# Mutating a minibinder against RuvC

The target was the crossover junction endodeoxyribonuclease RuvC from Desulfurella.

Target sequence: MKNLIILGIDPGSKTTAFGIVDCLNKTFYYDFVRLQNIKNFDDKIHAVFTKTQEVIENYDISEVAIEDVFYSVNIKSSLKLSEIKGAILAAVKNAHINIVHYSTREIKQAISGYGAASKAQLKFIVEKILNTKLDKLPLDVSDAISIALAHCSYKHTTSRIN

Starting binder sequence: SDAEEENRRRRKEELRELYGRMAEEIRRKIAENEAKARAGIDPARHRRRARSLRRDLRLLFANGELVLELVQ

A model of the two together, with the target as the first chain:
């Protein structure tokens, strides 16, 4: 069977997280980059770009799934997050990997069947799927794994429907 | 192993229990919106909300089965 290895990315200005899921063999990995202590924002952009390249090189990534930027009433925070997402997209496209974007609702619906599921419900489902506890990891790691699993689920559904 | 199979079965049962609780919450919200519509409180809006929730309930069960297939 051909491997289907999905990289899920949760962009964040404090931490950007990576969830790697082999949809067929049902193994998972994670990584993250802490940006909070990097003073210069241009250096945060470089760190995110570089880390994204490293993750892609370390795993045989088939496709990338990324969550839409969270809307905020604070325009400055929204712009910073969009710039971080832009750096991620550039690193992924430089590697010639297809990207799929998901809303928060789409991710929740894929994992739980319910687009308004609580964060606690979603985390519980992910932990049971992966047979692991995620409480001791950076908060964004659980979200990045969820994004990858959601894409696995959507690809599985599309394949079965034809 | 037998221990791994029992663990997988337990995790699936915990997920089914969660889906049952989520279904109960959705049904409660449907009842609330239908009651408001019957009481004449913005009835068109509440009927639309109830229809949306009924669609969510159907998707919960369909997608729940797909999620159970992902359990390691």
């Amino acid at each position: 069977m051909k491997n289907l290895i999905i990289l899920g990315i949760d962009p964040g200005s404090k931490t950007t997280a990576f969830g790697i899921v082999d949809c067929l063999n049902k193994t998972f990995y994670y990584d993250f980059v802490r940006l909070q202590n990097i003073k210069n924002f241009d250096d945060k952009i470089h760190a995110v770009f570089t880390k994204t390249q490293e993750v892609i090189e370390n795993y045989d990534i088939s496709e990338v799934a990324i969550e839409d930027v969270f809307y905020s009433v604070n325009i400055k925070s929204s712009l910073k997050l969009s710039e971080i997402k832009g750096a991620i997209l550039a690193a992924v496209k430089n590697a010639h990997i297809n990207i799929v974007h998901y809303s928060t609702r789409e991710i929740k619906q894929a994992i739980s069947g319910y687009g308004a599921a609580s964060k606690a419900q979603l985390k519980f489902i992910v932990e049971k799927i992966l047979n692991t506890k995620l409480d001791k990891l950076p908060l964004d790691v659980s979200d990045a794994i969820s994004i990858a699993l959601a894409h696995c689920s959507y690809k599985h559904t599309t394949s079965r429907i034809n | 192993s037998d221990a791994e199979e029992e663990n997988r079965r337990r995790r699936k049962e915990e997920l089914r229990e969660l889906y049952g609780r989520m279904a109960e919450e959705i049904r409660r919200k449907i009842a609330e919106n239908e009651a408001k519509a019957r009481a004449g409180i913005d009835p068109a809006r509440h009927r639309r909300r109830a229809r949306s929730l009924r669609r969510d309930l159907r998707l919960l069960f369909a997608n729940g089965e797909l999620v159970l297939e992902l359990v390691q």

All structures and binding effects described here were computed, not measured.

## 1. I26L

Swapping Ile26 for leucine in the binder's first helix left predicted binding about the same. Both side chains packed against the target's Tyr114, which seemed to accept either shape of this small hydrocarbon group. The starting design remained the reference.

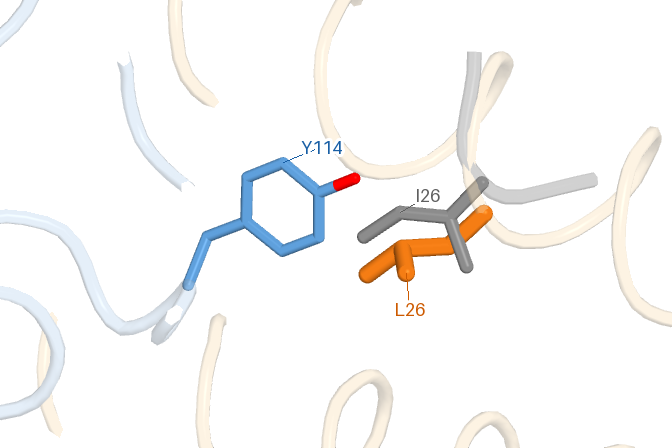
I26L beside the target's Tyr114, with the old side chain in gray, the new one in orange and target residues in blue. Only one of the repeated predictions is pictured each time, with dashes for its possible hydrogen bonds; the text follows the consensus of the predictions, so the two can differ.

## 2. L18H

The L18H mutant was predicted to bind better. In the first helix, Leu18 had packed against the target's Phe124 and Ile125. Histidine kept both contacts, reached the target's Gln121 and formed a hydrogen bond to its backbone, while the binder's Glu25 also gained a hydrogen bond to Gln121. A ring that can both pack and hydrogen bond probably suited this partly polar patch. This mutant became the reference.

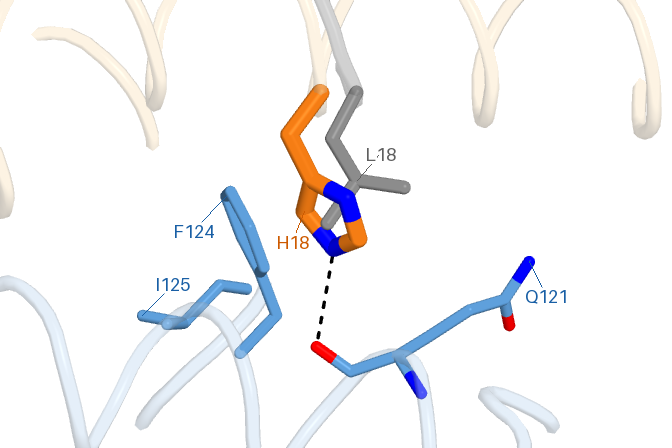
L18H with the target's Gln121, Phe124 and Ile125.

## 3. R11D and Y19E

Together, these first-helix mutations were disfavored by the calculation. Arg11 had packed against the target's Lys128 and Asn131 and hydrogen bonded to the Lys128 backbone. Aspartate formed a salt bridge with Lys128 but lost that hydrogen bond and the Asn131 contact. Glu19 held no steady contact, whereas Tyr19 had touched the target's Ser112 and Ile125 and bonded to the Ile111 backbone. Either mutation could have been responsible, and neither was kept.

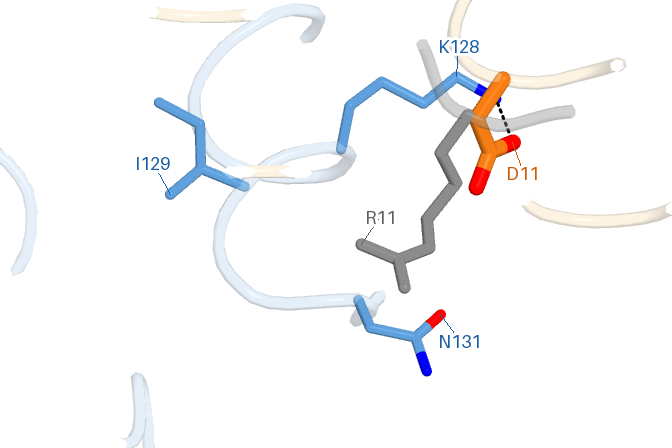
R11D with the target's Lys128, Ile129 and Asn131.

## 4. E25Q

Removing the charge from the binder's Glu25 was predicted to be damaging. Glutamine still hydrogen bonded to the target's Gln121, so the local contacts did not explain the result. Farther away, the binder's Leu66, Glu69 and Leu70 each lost a contact, perhaps reflecting a subtle change in fit. Glu25 stayed.

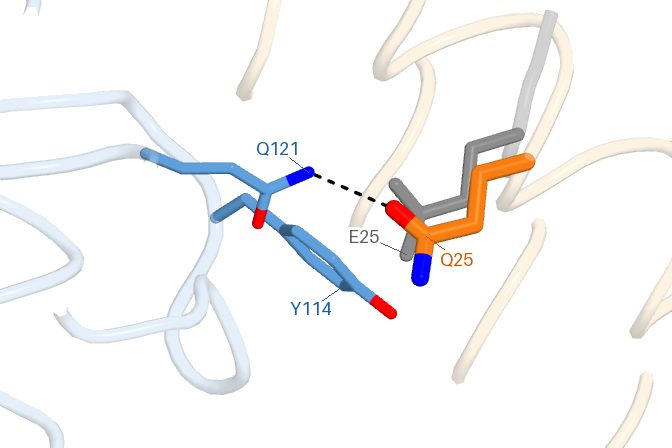
E25Q with the target's Tyr114 and Gln121.

## 5. K29F

With K29F in the first helix, the design was expected to be a stronger binder, and it became the reference. Lys29 had hydrogen bonded to the target's Tyr114, whereas phenylalanine only grazed that ring. The contacts offered no clear reason for the gain.

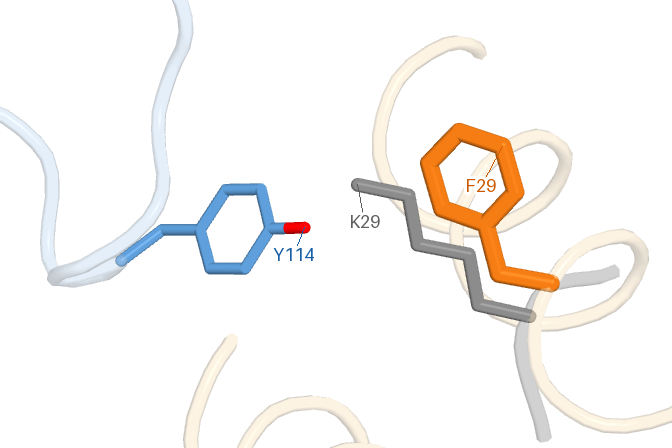
K29F near the target's Tyr114.

## 6. L70H

The L70H mutant was predicted to bind worse. Near the end of the binder's second helix, Leu70 had nestled among the target's Lys26, Ile129, Ser153 and His156, with its backbone hydrogen bonded to Lys26. Histidine retained only the His156 contact. A flat, polar ring probably filled this space less well than a branched hydrocarbon, and Leu70 was retained.

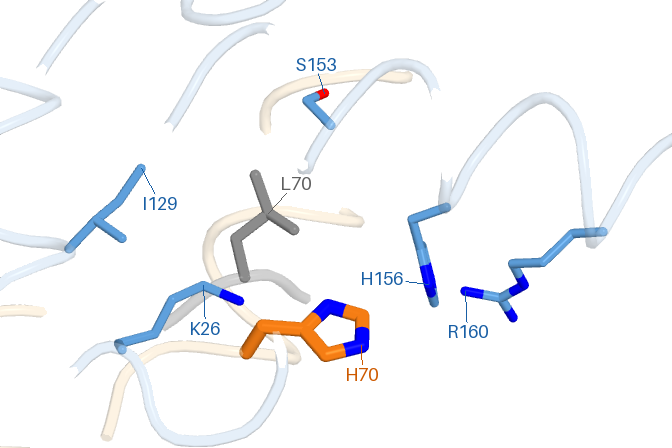
L70H among the target's Lys26, Ile129, Ser153, His156 and Arg160.

## 7. E4A and E14D

This pair of first-helix mutations was favored by the calculation. Position 4 had no steady target contact before or after. At position 14, the shorter aspartate preserved the salt bridge and packing with the target's Lys128 and added contact with Phe124. That may have made a snugger fit, although alanine's preference for helices could also have helped, and the two effects were not separated. Both mutations entered the reference.

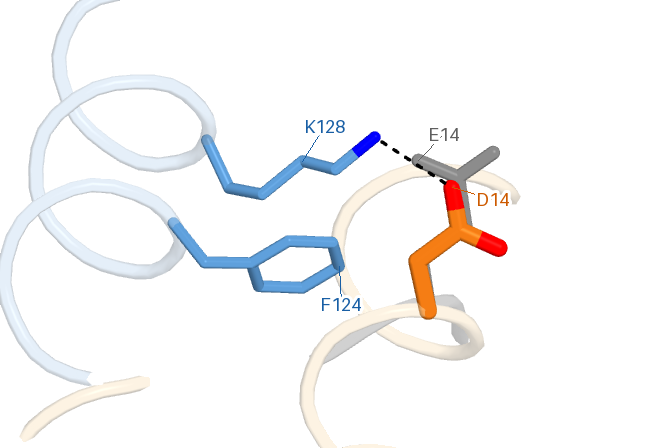
E14D with the target's Phe124 and Lys128.

## 8. R11N

Replacing the binder's Arg11 with asparagine was predicted to be severely damaging. Asparagine still touched the target's Lys128 and hydrogen bonded to Asn131, but it lost the bond to the Lys128 backbone and the packing against Asn131. Aspartate had lost the same two contacts in mutant 3, suggesting that this position needed arginine's long reach and hydrogen bond donors. Arg11 stayed.

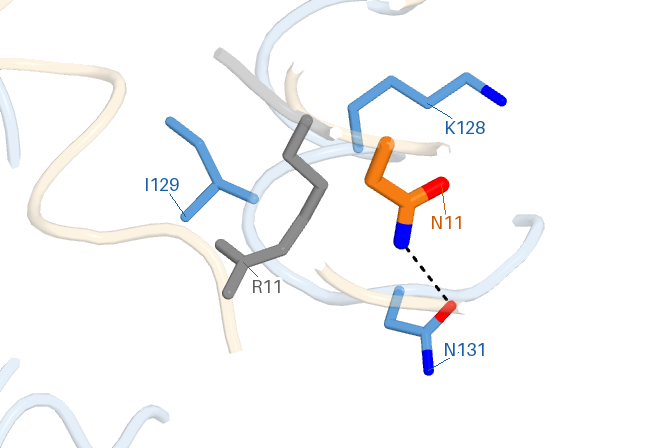
R11N with the target's Lys128, Ile129 and Asn131.

## 9. F29K

Returning the binder's position 29 to lysine was predicted to be tolerated, with little change either way. Neither residue made a steady target contact in this comparison, so the earlier advantage of phenylalanine may have depended on the rest of the sequence. The reference kept Phe29.

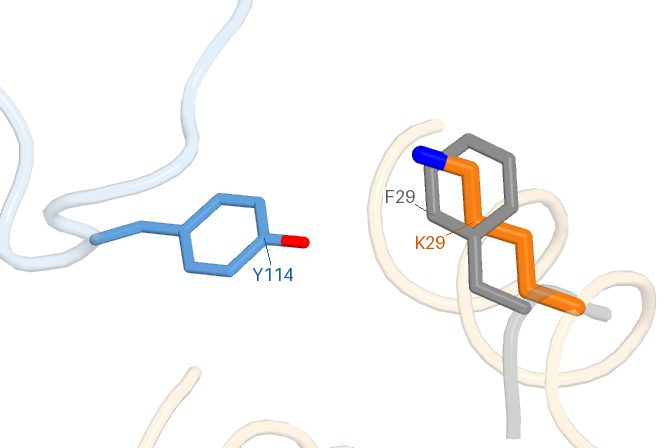
F29K near the target's Tyr114.

## 10. Y19L

The Y19L mutant was expected to be a weaker binder. The binder's Tyr19 had packed against the target's Ile125 and hydrogen bonded to the Ser112 backbone, while leucine only brushed those residues. Like glutamate in mutant 3, it lacked the long aromatic side chain and hydroxyl that apparently let tyrosine span this site. The mutation was dropped.

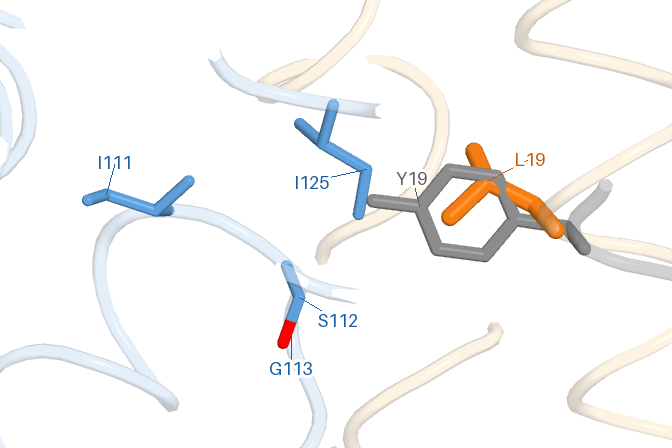
Y19L with the target's Ile111, Ser112, Gly113 and Ile125.

## 11. E69A

Trimming Glu69 to alanine in the binder's second helix was disfavored by the calculation. Glutamate had formed a salt bridge with the target's Arg160 and a hydrogen bond with His156, packing against both. Alanine made no steady contact with either, which probably accounted for the decline. The reference was unchanged.

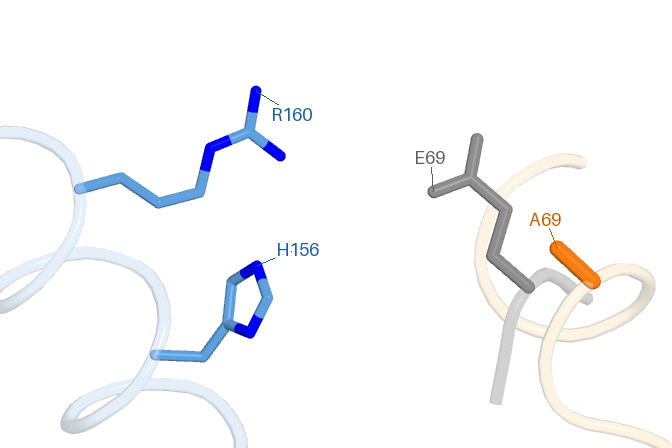
E69A with the target's His156 and Arg160.

## 12. E69K

Reversing the charge at the same position gave a mutant that was predicted to bind worse than the reference. Lysine was long enough to reach the target, yet it held none of glutamate's contacts and would tend to be repelled by the target's Arg160. Together with the alanine result, this suggested that the site called for a negative charge. Glu69 stayed.

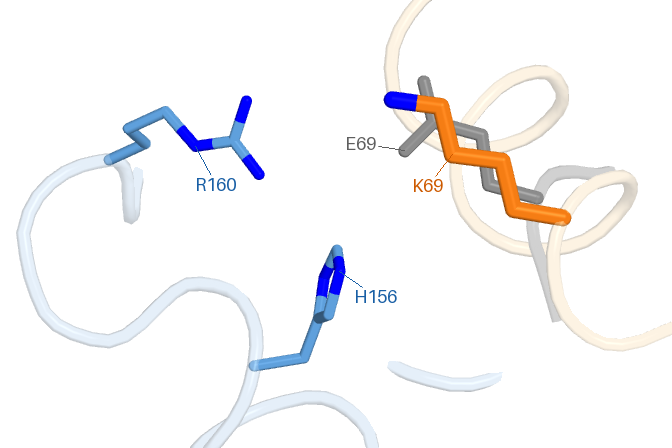
E69K with the target's His156 and Arg160.

## 13. I26Y and Q72F

This double mutant was expected to be a much weaker binder, and no reliable bound arrangement emerged for it. In the reference, Ile26 had packed against the target's Tyr114, while the binder's terminal Gln72 lay against Lys26 and hydrogen bonded to the Leu24 backbone. Either aromatic ring might have been too bulky, but without a trustworthy structure the cause remained unclear. Neither mutation was kept.

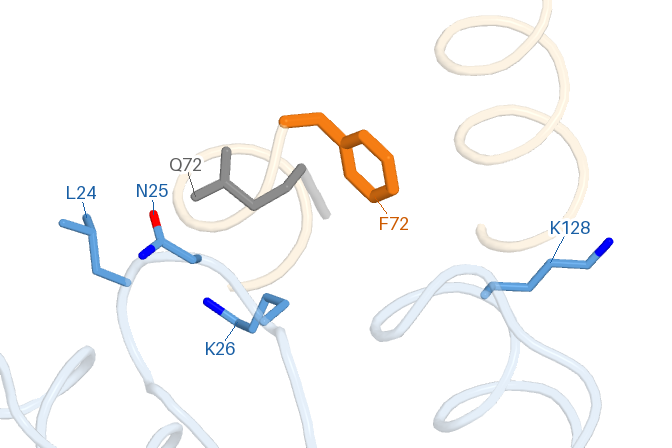
Q72F, with the mutant overlaid on the reference's pose, beside the target's Leu24, Asn25, Lys26 and Lys128.

## 14. L60Q

L60Q, in the binder's second helix, was strongly disfavored by the calculation. Leucine had packed against the target's Tyr114. Glutamine gave that up for a hydrogen bond to the Ser112 backbone, and the binder's Tyr19 and Asn63 switched backbone partners on the target. The new bond apparently could not make up for losing a nonpolar surface against the ring, and Leu60 was retained.

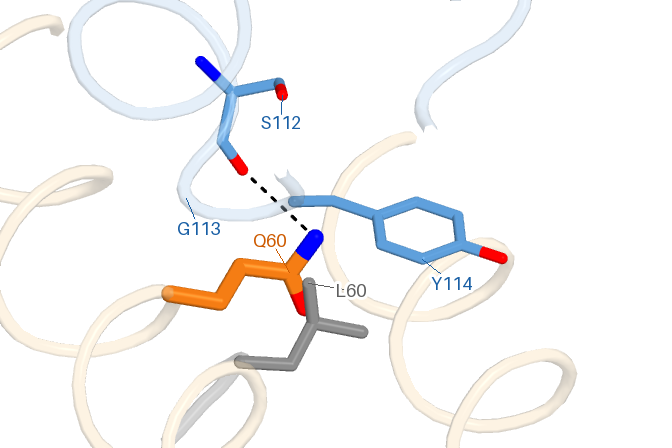
L60Q with the target's Ser112, Gly113 and Tyr114.

## 15. F29K and V67A

The mutant combining F29K and V67A was predicted to bind far worse. Lys29 gained a hydrogen bond to the target's Tyr114. In the second helix, Val67 had packed against the target's Ile111 and Ser112, whereas alanine only skimmed Ile129. Since F29K alone had been neutral on this reference, V67A was the likely cause, probably by leaving a gap in the interface. The pair was discarded.

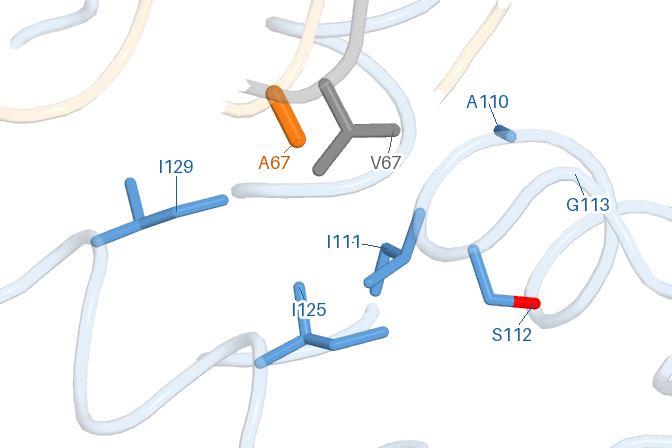
V67A with the target's Ala110, Ile111, Ser112, Gly113, Ile125 and Ile129.

## 16. V67I

Enlarging the binder's Val67 to isoleucine was predicted to be damaging. Isoleucine kept the contact with the target's Ile111 and reached Ile129 but lost Ser112, and the binder's Leu60 lost its packing against Tyr114. With alanine apparently too small and isoleucine perhaps too large, valine seemed the closest fit, and it stayed.

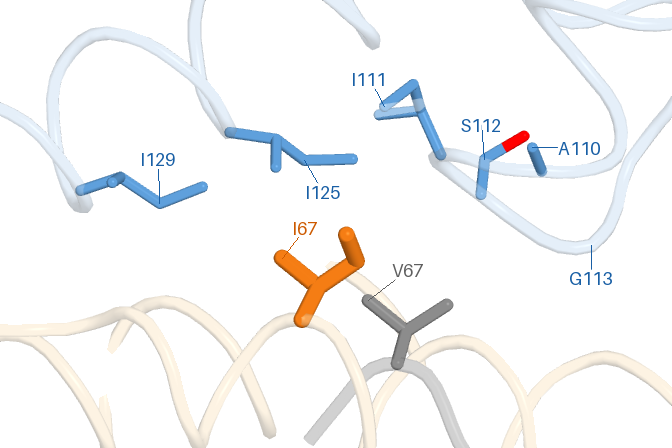
V67I with the target's Ala110, Ile111, Ser112, Gly113, Ile125 and Ile129.

## 17. D14T and I26T

With two threonines in the first helix, this mutant was expected to be a far weaker binder. Thr14 still touched the target's Phe124 but lost aspartate's salt bridge and packing with Lys128. Thr26 lost isoleucine's contact with Tyr114. The binder also shifted on the target, and its His18 traded a hydrogen bond to the Gln121 backbone for one to Ser112. Either mutation could have driven the decline, and neither was kept.

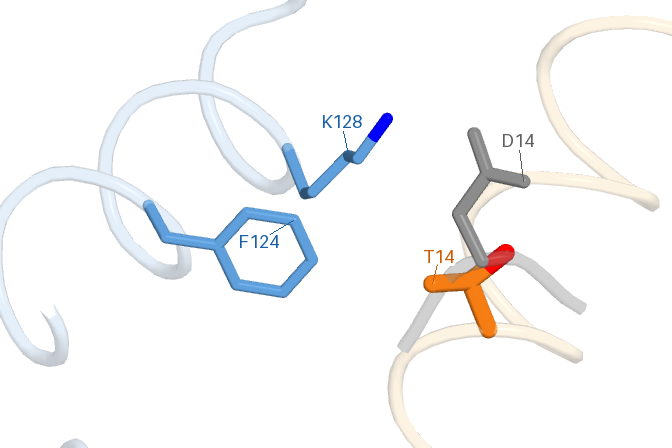
D14T with the target's Phe124 and Lys128.

## What this target wants from a binder

The best design was mutant 7, carrying E4A, E14D, L18H and K29F. It was predicted to bind far better than the starting design, and its interface was modelled with confidence.

Final binder sequence: SDAAEENRRRRKEDLREHYGRMAEEIRRFIAENEAKARAGIDPARHRRRARSLRRDLRLLFANGELVLELVQ

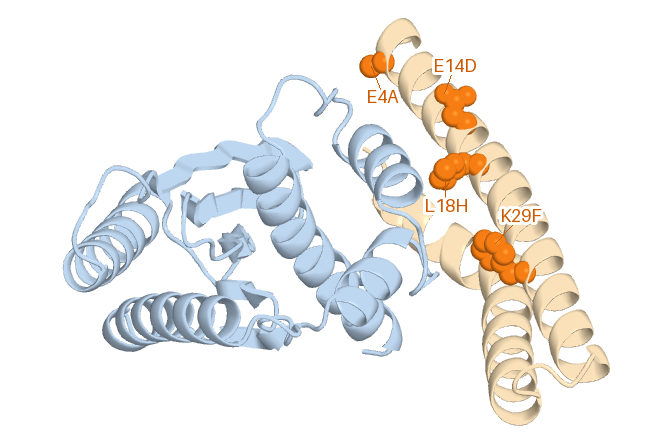
The final complex, with the target in pale blue, the binder in pale orange and side chains that differ from the start as orange spheres.

Along the binder's first helix, the predictions favored side chains that combined packing with a polar interaction. Arg11 reached the target's Lys128 backbone, His18 lay against Phe124 and Ile125 while bonding to Gln121, and Tyr19 spanned Ile125 and Ser112. Acidic residues appeared to suit position 14, opposite the target's Lys128, and position 25, beside Gln121.

Around the target's Tyr114, they favored nonpolar packing from the binder's Leu60, with isoleucine or leucine at position 26. Farther along the second helix, they favored valine at 67 against the target's Ile111, glutamate at 69 facing His156 and Arg160, and leucine at 70 against Ile129 and its neighbors. Position 29 mattered little in the final sequence.

The predictions argued against shortening the binder's Arg11 or Tyr19, resizing Val67, removing the negative charge at 25 or 69, and placing polar side chains at 60 or 70. Paired aromatics at 26 and 72, and paired threonines at 14 and 26, were also disfavored. Overall, a new hydrogen bond looked most useful when the existing packing survived alongside it.